Designing a minibinder against a Ktedonobacterales ribokinase

The starting design is a 73-residue minibinder that lays two of its strands alongside strands of its target, a ribokinase from Ktedonobacterales. All structures and binding effects described here are model predictions, and none is an experimental finding.

Target sequence: MSRQPDFLTLGHVTRDVQADGSFTLGGTVTFAAQTAYHLGLAVAVVTCADAEVARLLLEALPGIALQICPSPQTTTFANRYHEGFRTQYLYERAVDIVETDIPWIGVTALALFSLVL

Starting design: MTTLLNIKVDYEPIKDKDGNPMYRATALFEYEQDGEIKPIEFSDFISAKNFERESKEFFEKAKTFFRAIVDAN

Backbone model:
């Protein structure tokens, strides 16, 4: 039983690779969704990712409604640090999100959205 | 009735794998429906080399998604 969302964000989740070769889940949508969720909002995300990242997202964001469109690649950034400043380098890009991937087009209204960052 | 209140577009610098400049583009649409203010956010990546064309394409796509979502409600 899913709650109607207060905040809807559409964009790519990312694999953010660190200098040591490890990665974290990232992207504007992941950050915005977690922030809105921690503020008590009902959150929905529409993204595209490969099966590995899709599984990780479901495990990492259990209170957030996820529409994850299958993609052969997940958007991937390498993060490099210089004097404490982070620069992100785009190495891979997931397939584009298209209108037909949005599951609630043609369904009843989404819940209210409020973005506080 | 749905009334568009505000559109905010932001471009955050990033690079491609070869070090060429790119942007993370974000569009936030704030609209009023049934007396309540609602946001919808879209994000994507665009090149700096083709910024004029790609920023226009990004915004048109964001508007298309916004319209489809709002009209479904």
């Amino acid at each position: 039983m899913s709650r109607q969302p207060d905040f809807l964000t559409l964009g790519h989740v990312t694999r953010d690779v660190q200098a040591d070769g490890s990665f974290t889940l990232g992207g504007t949508v992941t950050f915005a969704a977690q922030t809105a969720y921690h503020l008590g909002l009902a959150v929905a995300v529409v993204t595209c990712a490969d099966a590995e990242v899709a599984r990780l997202l479901l495990e990492a964001l259990p209170g957030i409604a996820l529409q994850i469109c299958p993609s052969p690649q997940t958007t991937t950034f390498a993060n490099r640090y210089h004097e404490g400043f982070r620069t992100q380098y785009l190495y891979e890009r997931a397939v584009d999100i298209v209108e037909t991937d949005i599951p609630w087009i043609g369904v009843t209204a989404l819940a209210l959205f409020s973005l506080v960052l | 009735m749905t009334t568009l209140l505000n559109i905010k577009v932001d471009y955050e610098p990033i690079k491609d794998k070869d070090g060429n400049p790119m942007y993370r583009a974000t569009a936030l649409f704030e609209y009023e429906q049934d007396g309540e203010i609602k946001p919808i956010e879209f994000s994507d990546f665009i090149s700096a080399k083709n910024f004029e064309r790609e920023s226009k394409e990004f915004f048109e796509k964001a508007k298309t998604f916004f319209r489809a979502i709002v009209d479904a409600n």

In the binder's third strand, E41 and S43 pair through backbone hydrogen bonds with the target stretch from L8 to L10, and D44 forms a salt bridge with target R93. Binder K15, in the first strand, and K17, in the loop after it, pair with target Q88 and L90. The binder's helix rests against target L8, L10 and residues between I97 and I102. Each new design is made from the working design, the best so far, and compared with it.

Problem: Good or bad for binding: F65Y?

Solution: Neither good nor bad, by prediction. F65, in the binder's helix, lies against target I97, V98, E99 and I102. Tyrosine keeps the last three contacts and hydrogen-bonds to the backbone of I97. Either aromatic ring seems to cover this patch, and the added hydroxyl brings no clear advantage. F65 stays.

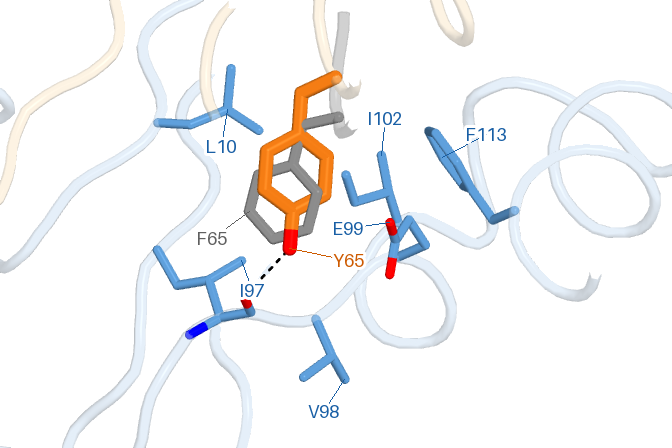
F65Y near target I97, V98, E99 and I102, with the old side chain in gray, the new one in orange and target residues in blue. These views use one predicted model apiece and draw its polar contacts as dashes; some don't hold up in repeat predictions, and the text doesn't count them.

Problem: Does I14A disrupt the binder's association with the target?

Solution: Yes, association is predicted to be disrupted. I14, in the first strand, packs against the ring of target F77, whereas alanine only grazes target Q88. The binder shifts, gaining contacts with target R86, F113 and L115 but losing those from its F45 to target T75 and its K61 to target I97. The new contacts apparently cannot make up for the missing hydrophobic bulk, and I14 is retained.

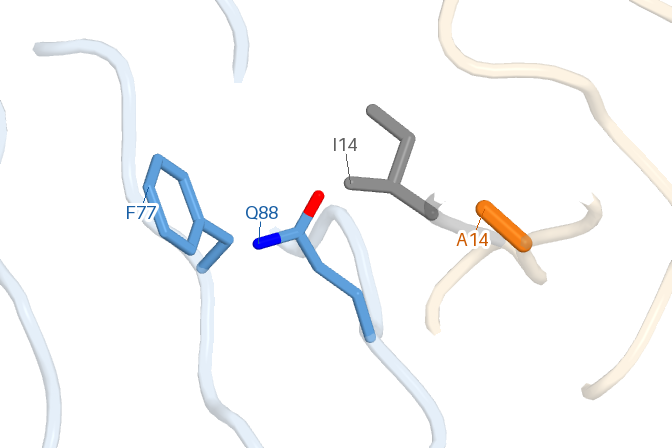
I14A with target F77 and Q88.

Problem: Rate I14Q as a modification to the binder's binding.

Solution: Harmful, most likely, according to the model. Glutamine still reaches target F77, but binder F45 loses its contact with target L90. Simply touching F77 seems insufficient: a flexible, polar side chain is probably a poorer partner for the ring than isoleucine. The mutation is dropped.

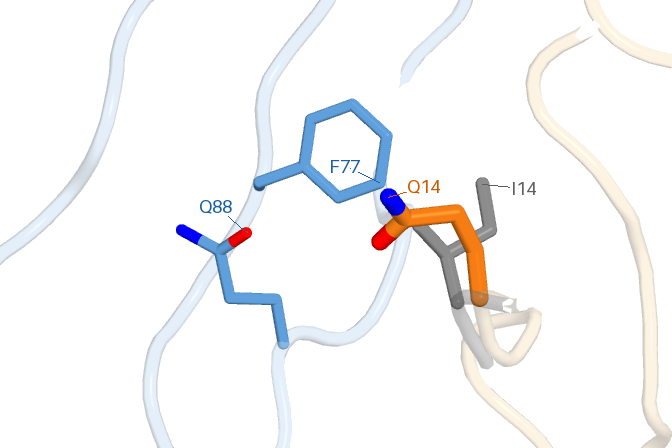
I14Q beside target F77 and Q88.

Problem: Good or bad for binding: I14T?

Solution: Bad, in the prediction. The model cannot place this design reliably, so its contacts are unknown. Threonine branches like isoleucine and suits a strand, but is smaller and carries a hydroxyl. Taken with alanine and glutamine, it suggests that target F77 prefers a sizeable nonpolar neighbor here. Isoleucine remains.

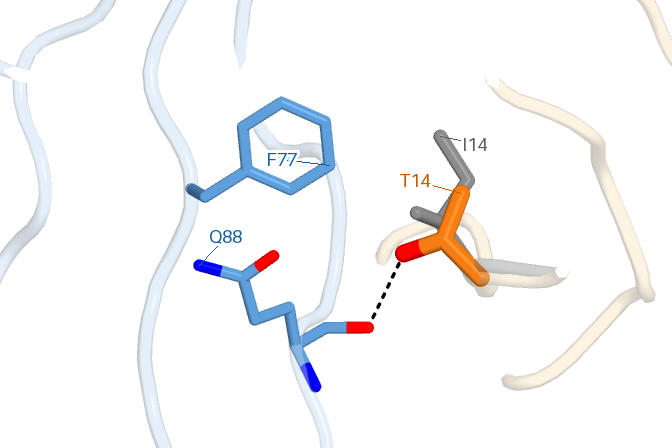
I14T shown with target F77 and Q88.

Problem: Does M22V disrupt the binder's association with the target?

Solution: Yes, and the predicted disruption is severe. M22 extends from the binder's second strand to touch target L90. With valine, no dependable arrangement of the complex emerges. Valine is also hydrophobic, so the trouble may be its shorter reach or its branching near the backbone, though that is only an inference. M22 is kept.

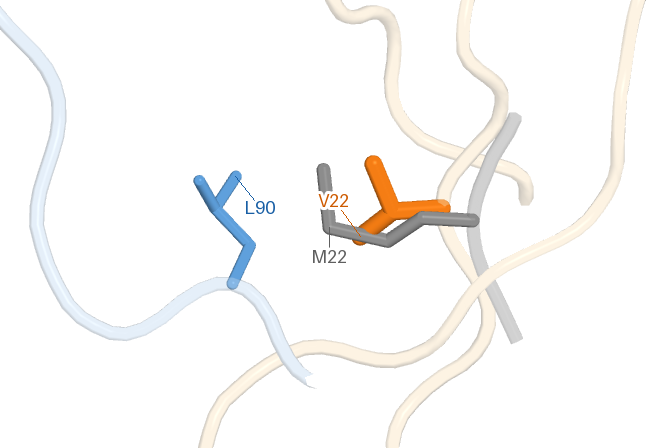
M22V and target L90.

Problem: Rate S43K as a modification to the binder's binding.

Solution: Most likely harmful to predicted binding. S43, in the third strand, pairs its backbone with target L10. Lysine could in principle make the same bonds, but the binder's position becomes uncertain. A long, charged side chain may be hard to accommodate where the two strands meet. Serine stays.

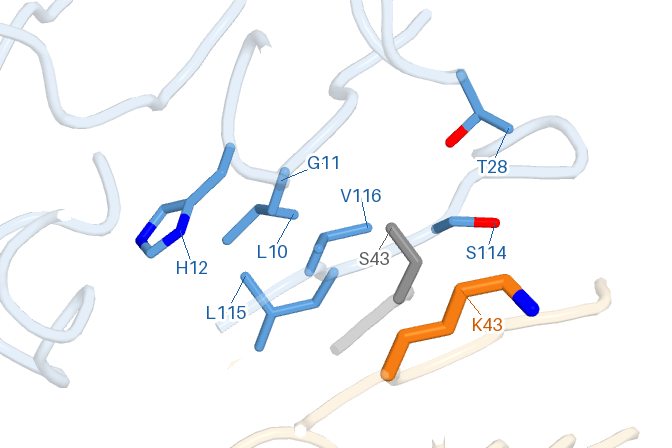
S43K among target L10, G11, H12 and T28.

Problem: Good or bad for binding: D16I?

Solution: Neither, as computed. D16, in the first strand, only brushes target Y89 and L90, while isoleucine packs against target F77 and Q88. The binder shifts: its K17 takes over contacts with target T87 and Y89 from K15 and pairs with target Q88, and its I14 leaves F77. This looks like a strand sliding along its partner and trading one set of contacts for a similar one. The mutation is not adopted.

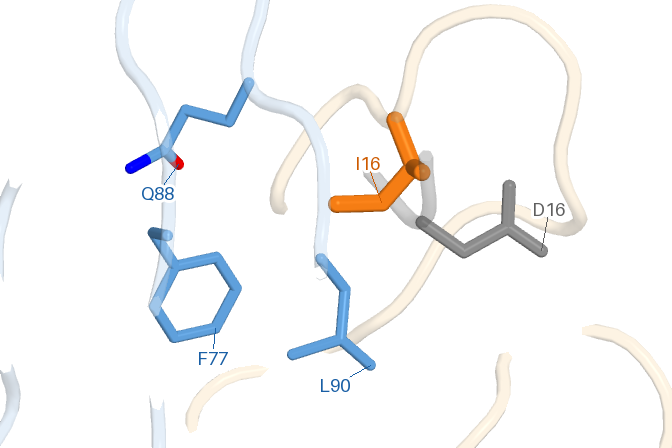
D16I with target F77, Q88 and L90, the old binder laid onto the new pose.

Problem: Does K61H disrupt the binder's association with the target?

Solution: No, association is predicted to be essentially unaffected. K61, in the helix, hydrogen-bonds to the backbone of target I97. Histidine makes no lasting target contact, while binder R24 picks up one with target F77. The lysine's bond seems dispensable, or else is offset by that gain. The working design is unchanged.

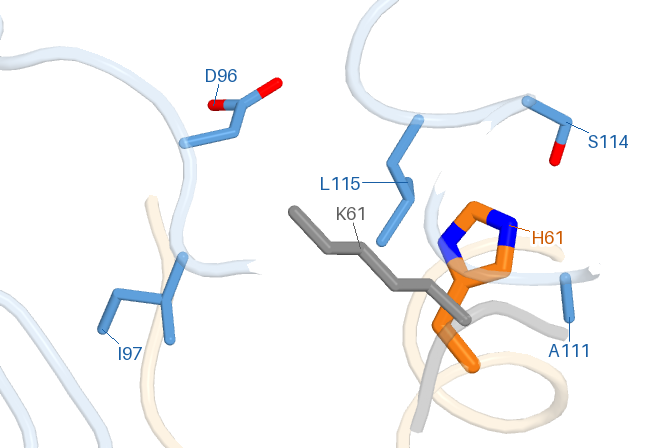
K61H near target D96 and I97.

Problem: Rate D16P as a modification to the binder's binding.

Solution: Very harmful, most likely, on the model's evidence. Aspartate has little contact with target Y89 and L90, yet proline leaves the complex without a trustworthy placement. Since isoleucine is tolerated here, the backbone is the likelier cause. Proline lacks an amide hydrogen and could distort the strand between binder K15 and K17, both of which pair with the target. D16 remains.

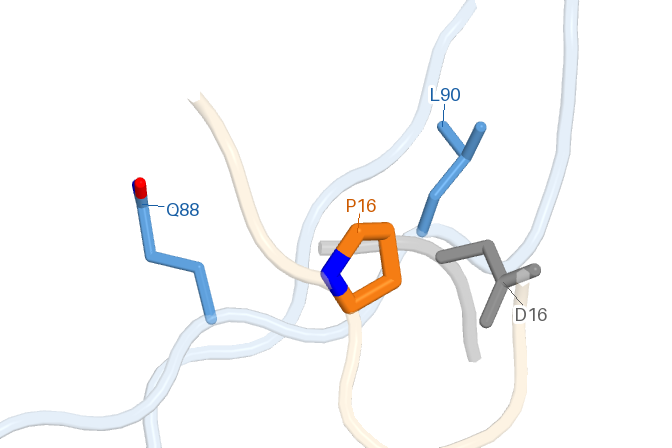
D16P alongside target Q88 and L90.

Problem: Good or bad for binding: F45P?

Solution: Bad, the model predicts. F45, in the third strand, nestles among target H12, T75, F77 and L90 and makes a backbone hydrogen bond to target R93. Proline keeps that bond but packs against target R93 and L117 instead, and binder K61 loses its bond to target I97. Vacating the site that the aromatic ring fills is the probable cost. F45 is retained.

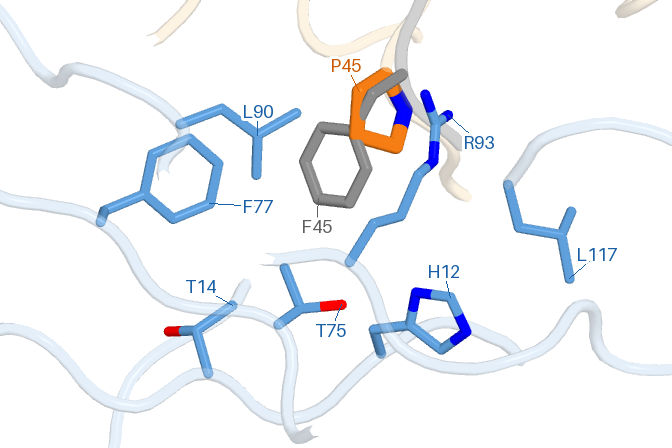
F45P with target H12, T75, F77, L90, R93 and L117.

Problem: Does R24G disrupt the binder's association with the target?

Solution: No, the computed association is about the same. R24, in the second strand, hydrogen-bonds to target T28 and Q88, and glycine holds no persistent contact. Such bonds may add little because water can satisfy the same polar groups when the proteins are apart. With no gain either, R24 stays.

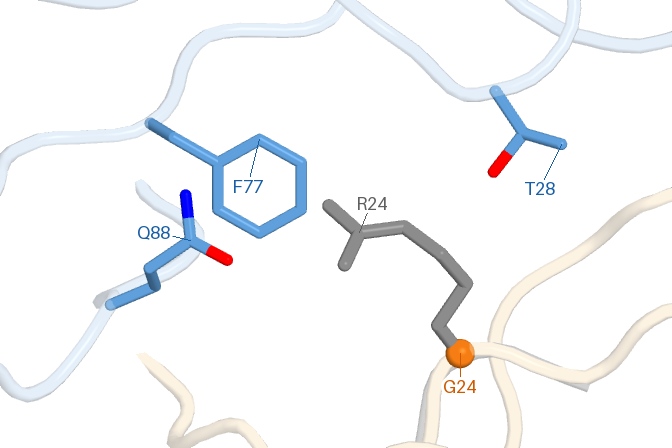
R24G near target T28, F77 and Q88.

Problem: Rate I69L as a modification to the binder's binding.

Solution: Neutral, most likely, in the prediction. I69, in the helix, touches target L8 and L10, while leucine touches only L8. The two residues match in size and hydrophobicity, which seems to matter more here than exact shape. The working design keeps isoleucine.

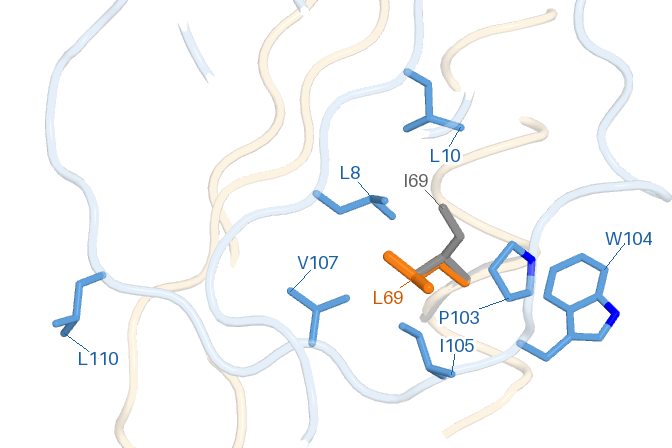
I69L with target L8, L10 and I105.

Problem: Good or bad for binding: F45N?

Solution: It is predicted to be bad. Asparagine preserves the backbone bond to target R93 but gives up the packing against target H12, T75, F77 and L90. A new hydrogen bond from binder N73 to target Q4 does not compensate. As with proline, the loss points to the phenyl ring as the valuable part of this residue, and F45 stays.

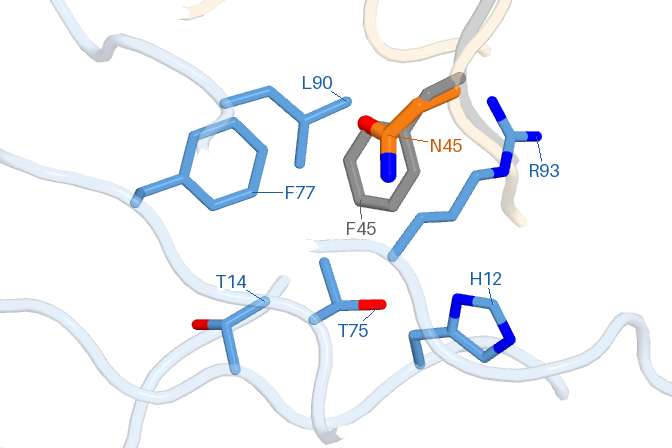
F45N amid target H12, T75, F77, L90 and R93.

Problem: Does F45R disrupt the binder's association with the target?

Solution: Yes, association is predicted to be strongly disrupted. The modelled complex is too uncertain to read contacts from. Arginine has bulk, but it would bring a positive charge into the largely nonpolar site that phenylalanine occupies, close to target R93. That could explain why it fares worse than proline or asparagine. It is discarded.

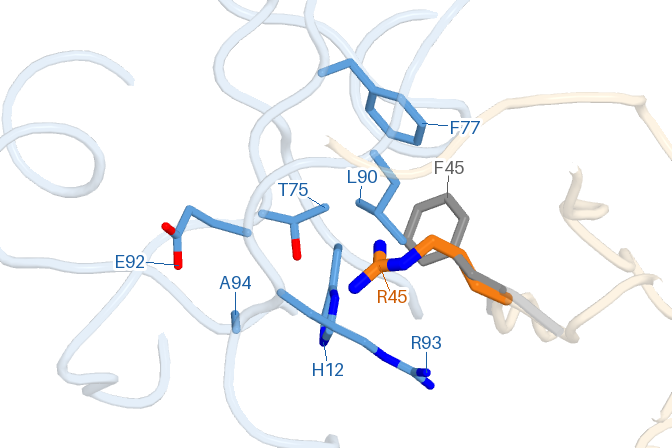
F45R laid onto the earlier design's pose, with target H12, T75, F77, L90 and R93.

Problem: Rate E41M as a modification to the binder's binding.

Solution: Beneficial, most likely, as modelled. E41, in the third strand, pairs with target L8 and L10, packs against target F7 and T9, and hydrogen-bonds to T9. Methionine keeps the pairing and packing, bonds to T9 through the backbone, and also reaches T28 and A32 in a target helix. A flexible nonpolar chain probably suits this space between strand and helix better than a carboxylate, which is costly to bury. E41M enters the working design.

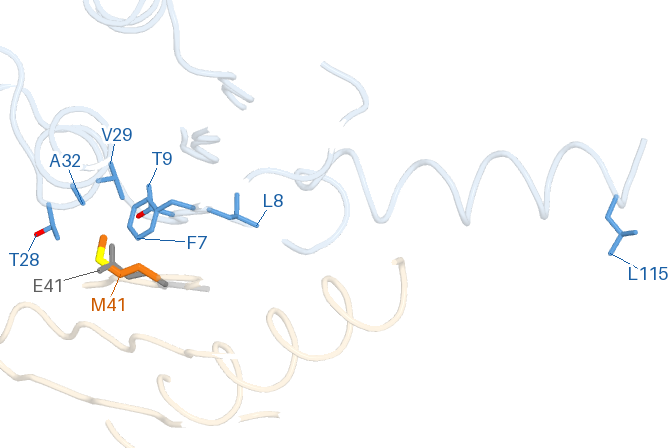
E41M with target F7, T9, T28 and A32.

Problem: Good or bad for binding: P39A?

Solution: Good, and by a large predicted margin over the design carrying E41M alone. P39, in the third strand, touches target F7 and pairs with target L8. Alanine does both and adds backbone pairing with target D6, while binder I69 gains a contact with target I105. Alanine supplies the amide hydrogen that proline lacks, which plausibly lets the shared sheet extend further. P39A is carried forward.

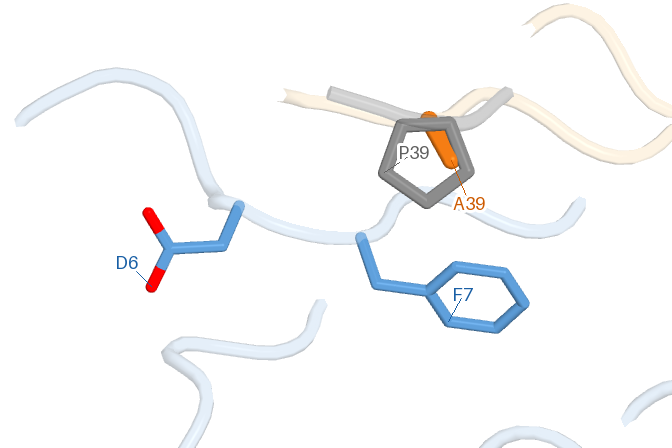
P39A beside target D6 and F7.

The best design overall is P39A+E41M. Its interface is modelled with confidence, and it is predicted to bind far better than the starting design.

Final design: MTTLLNIKVDYEPIKDKDGNPMYRATALFEYEQDGEIKAIMFSDFISAKNFERESKEFFEKAKTFFRAIVDAN

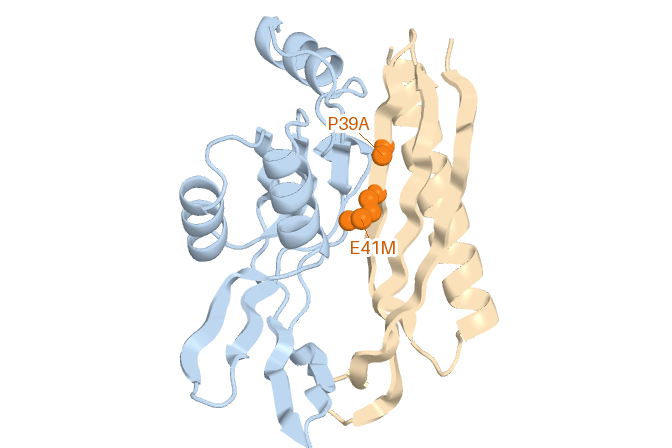
The whole final complex, with the target in pale blue, the binder in pale orange and the side chains that differ from the start as orange spheres.

The predictions favor a binder that pairs well with the target's strands and backs that pairing with nonpolar side chains. Along the target stretch from D6 to L10, they favor a free backbone amide at binder position 39, as alanine provides, methionine at 41 reaching target T28 and A32, and small serine over lysine at 43. Around target F77 and L90, they favor a sizeable hydrophobic residue such as isoleucine at binder position 14, long methionine at 22 and an aromatic ring at 45.

The binder's helix appears more forgiving, accepting either phenylalanine or tyrosine at 65 and either isoleucine or leucine at 69, and the side-chain hydrogen bonds of binder R24 and K61 each seem optional. What the predictions disfavor is proline in the pairing strands, as at binder positions 16, 39 and 45, smaller or polar replacements at 14, valine at 22, and a polar or, especially, positively charged side chain at 45.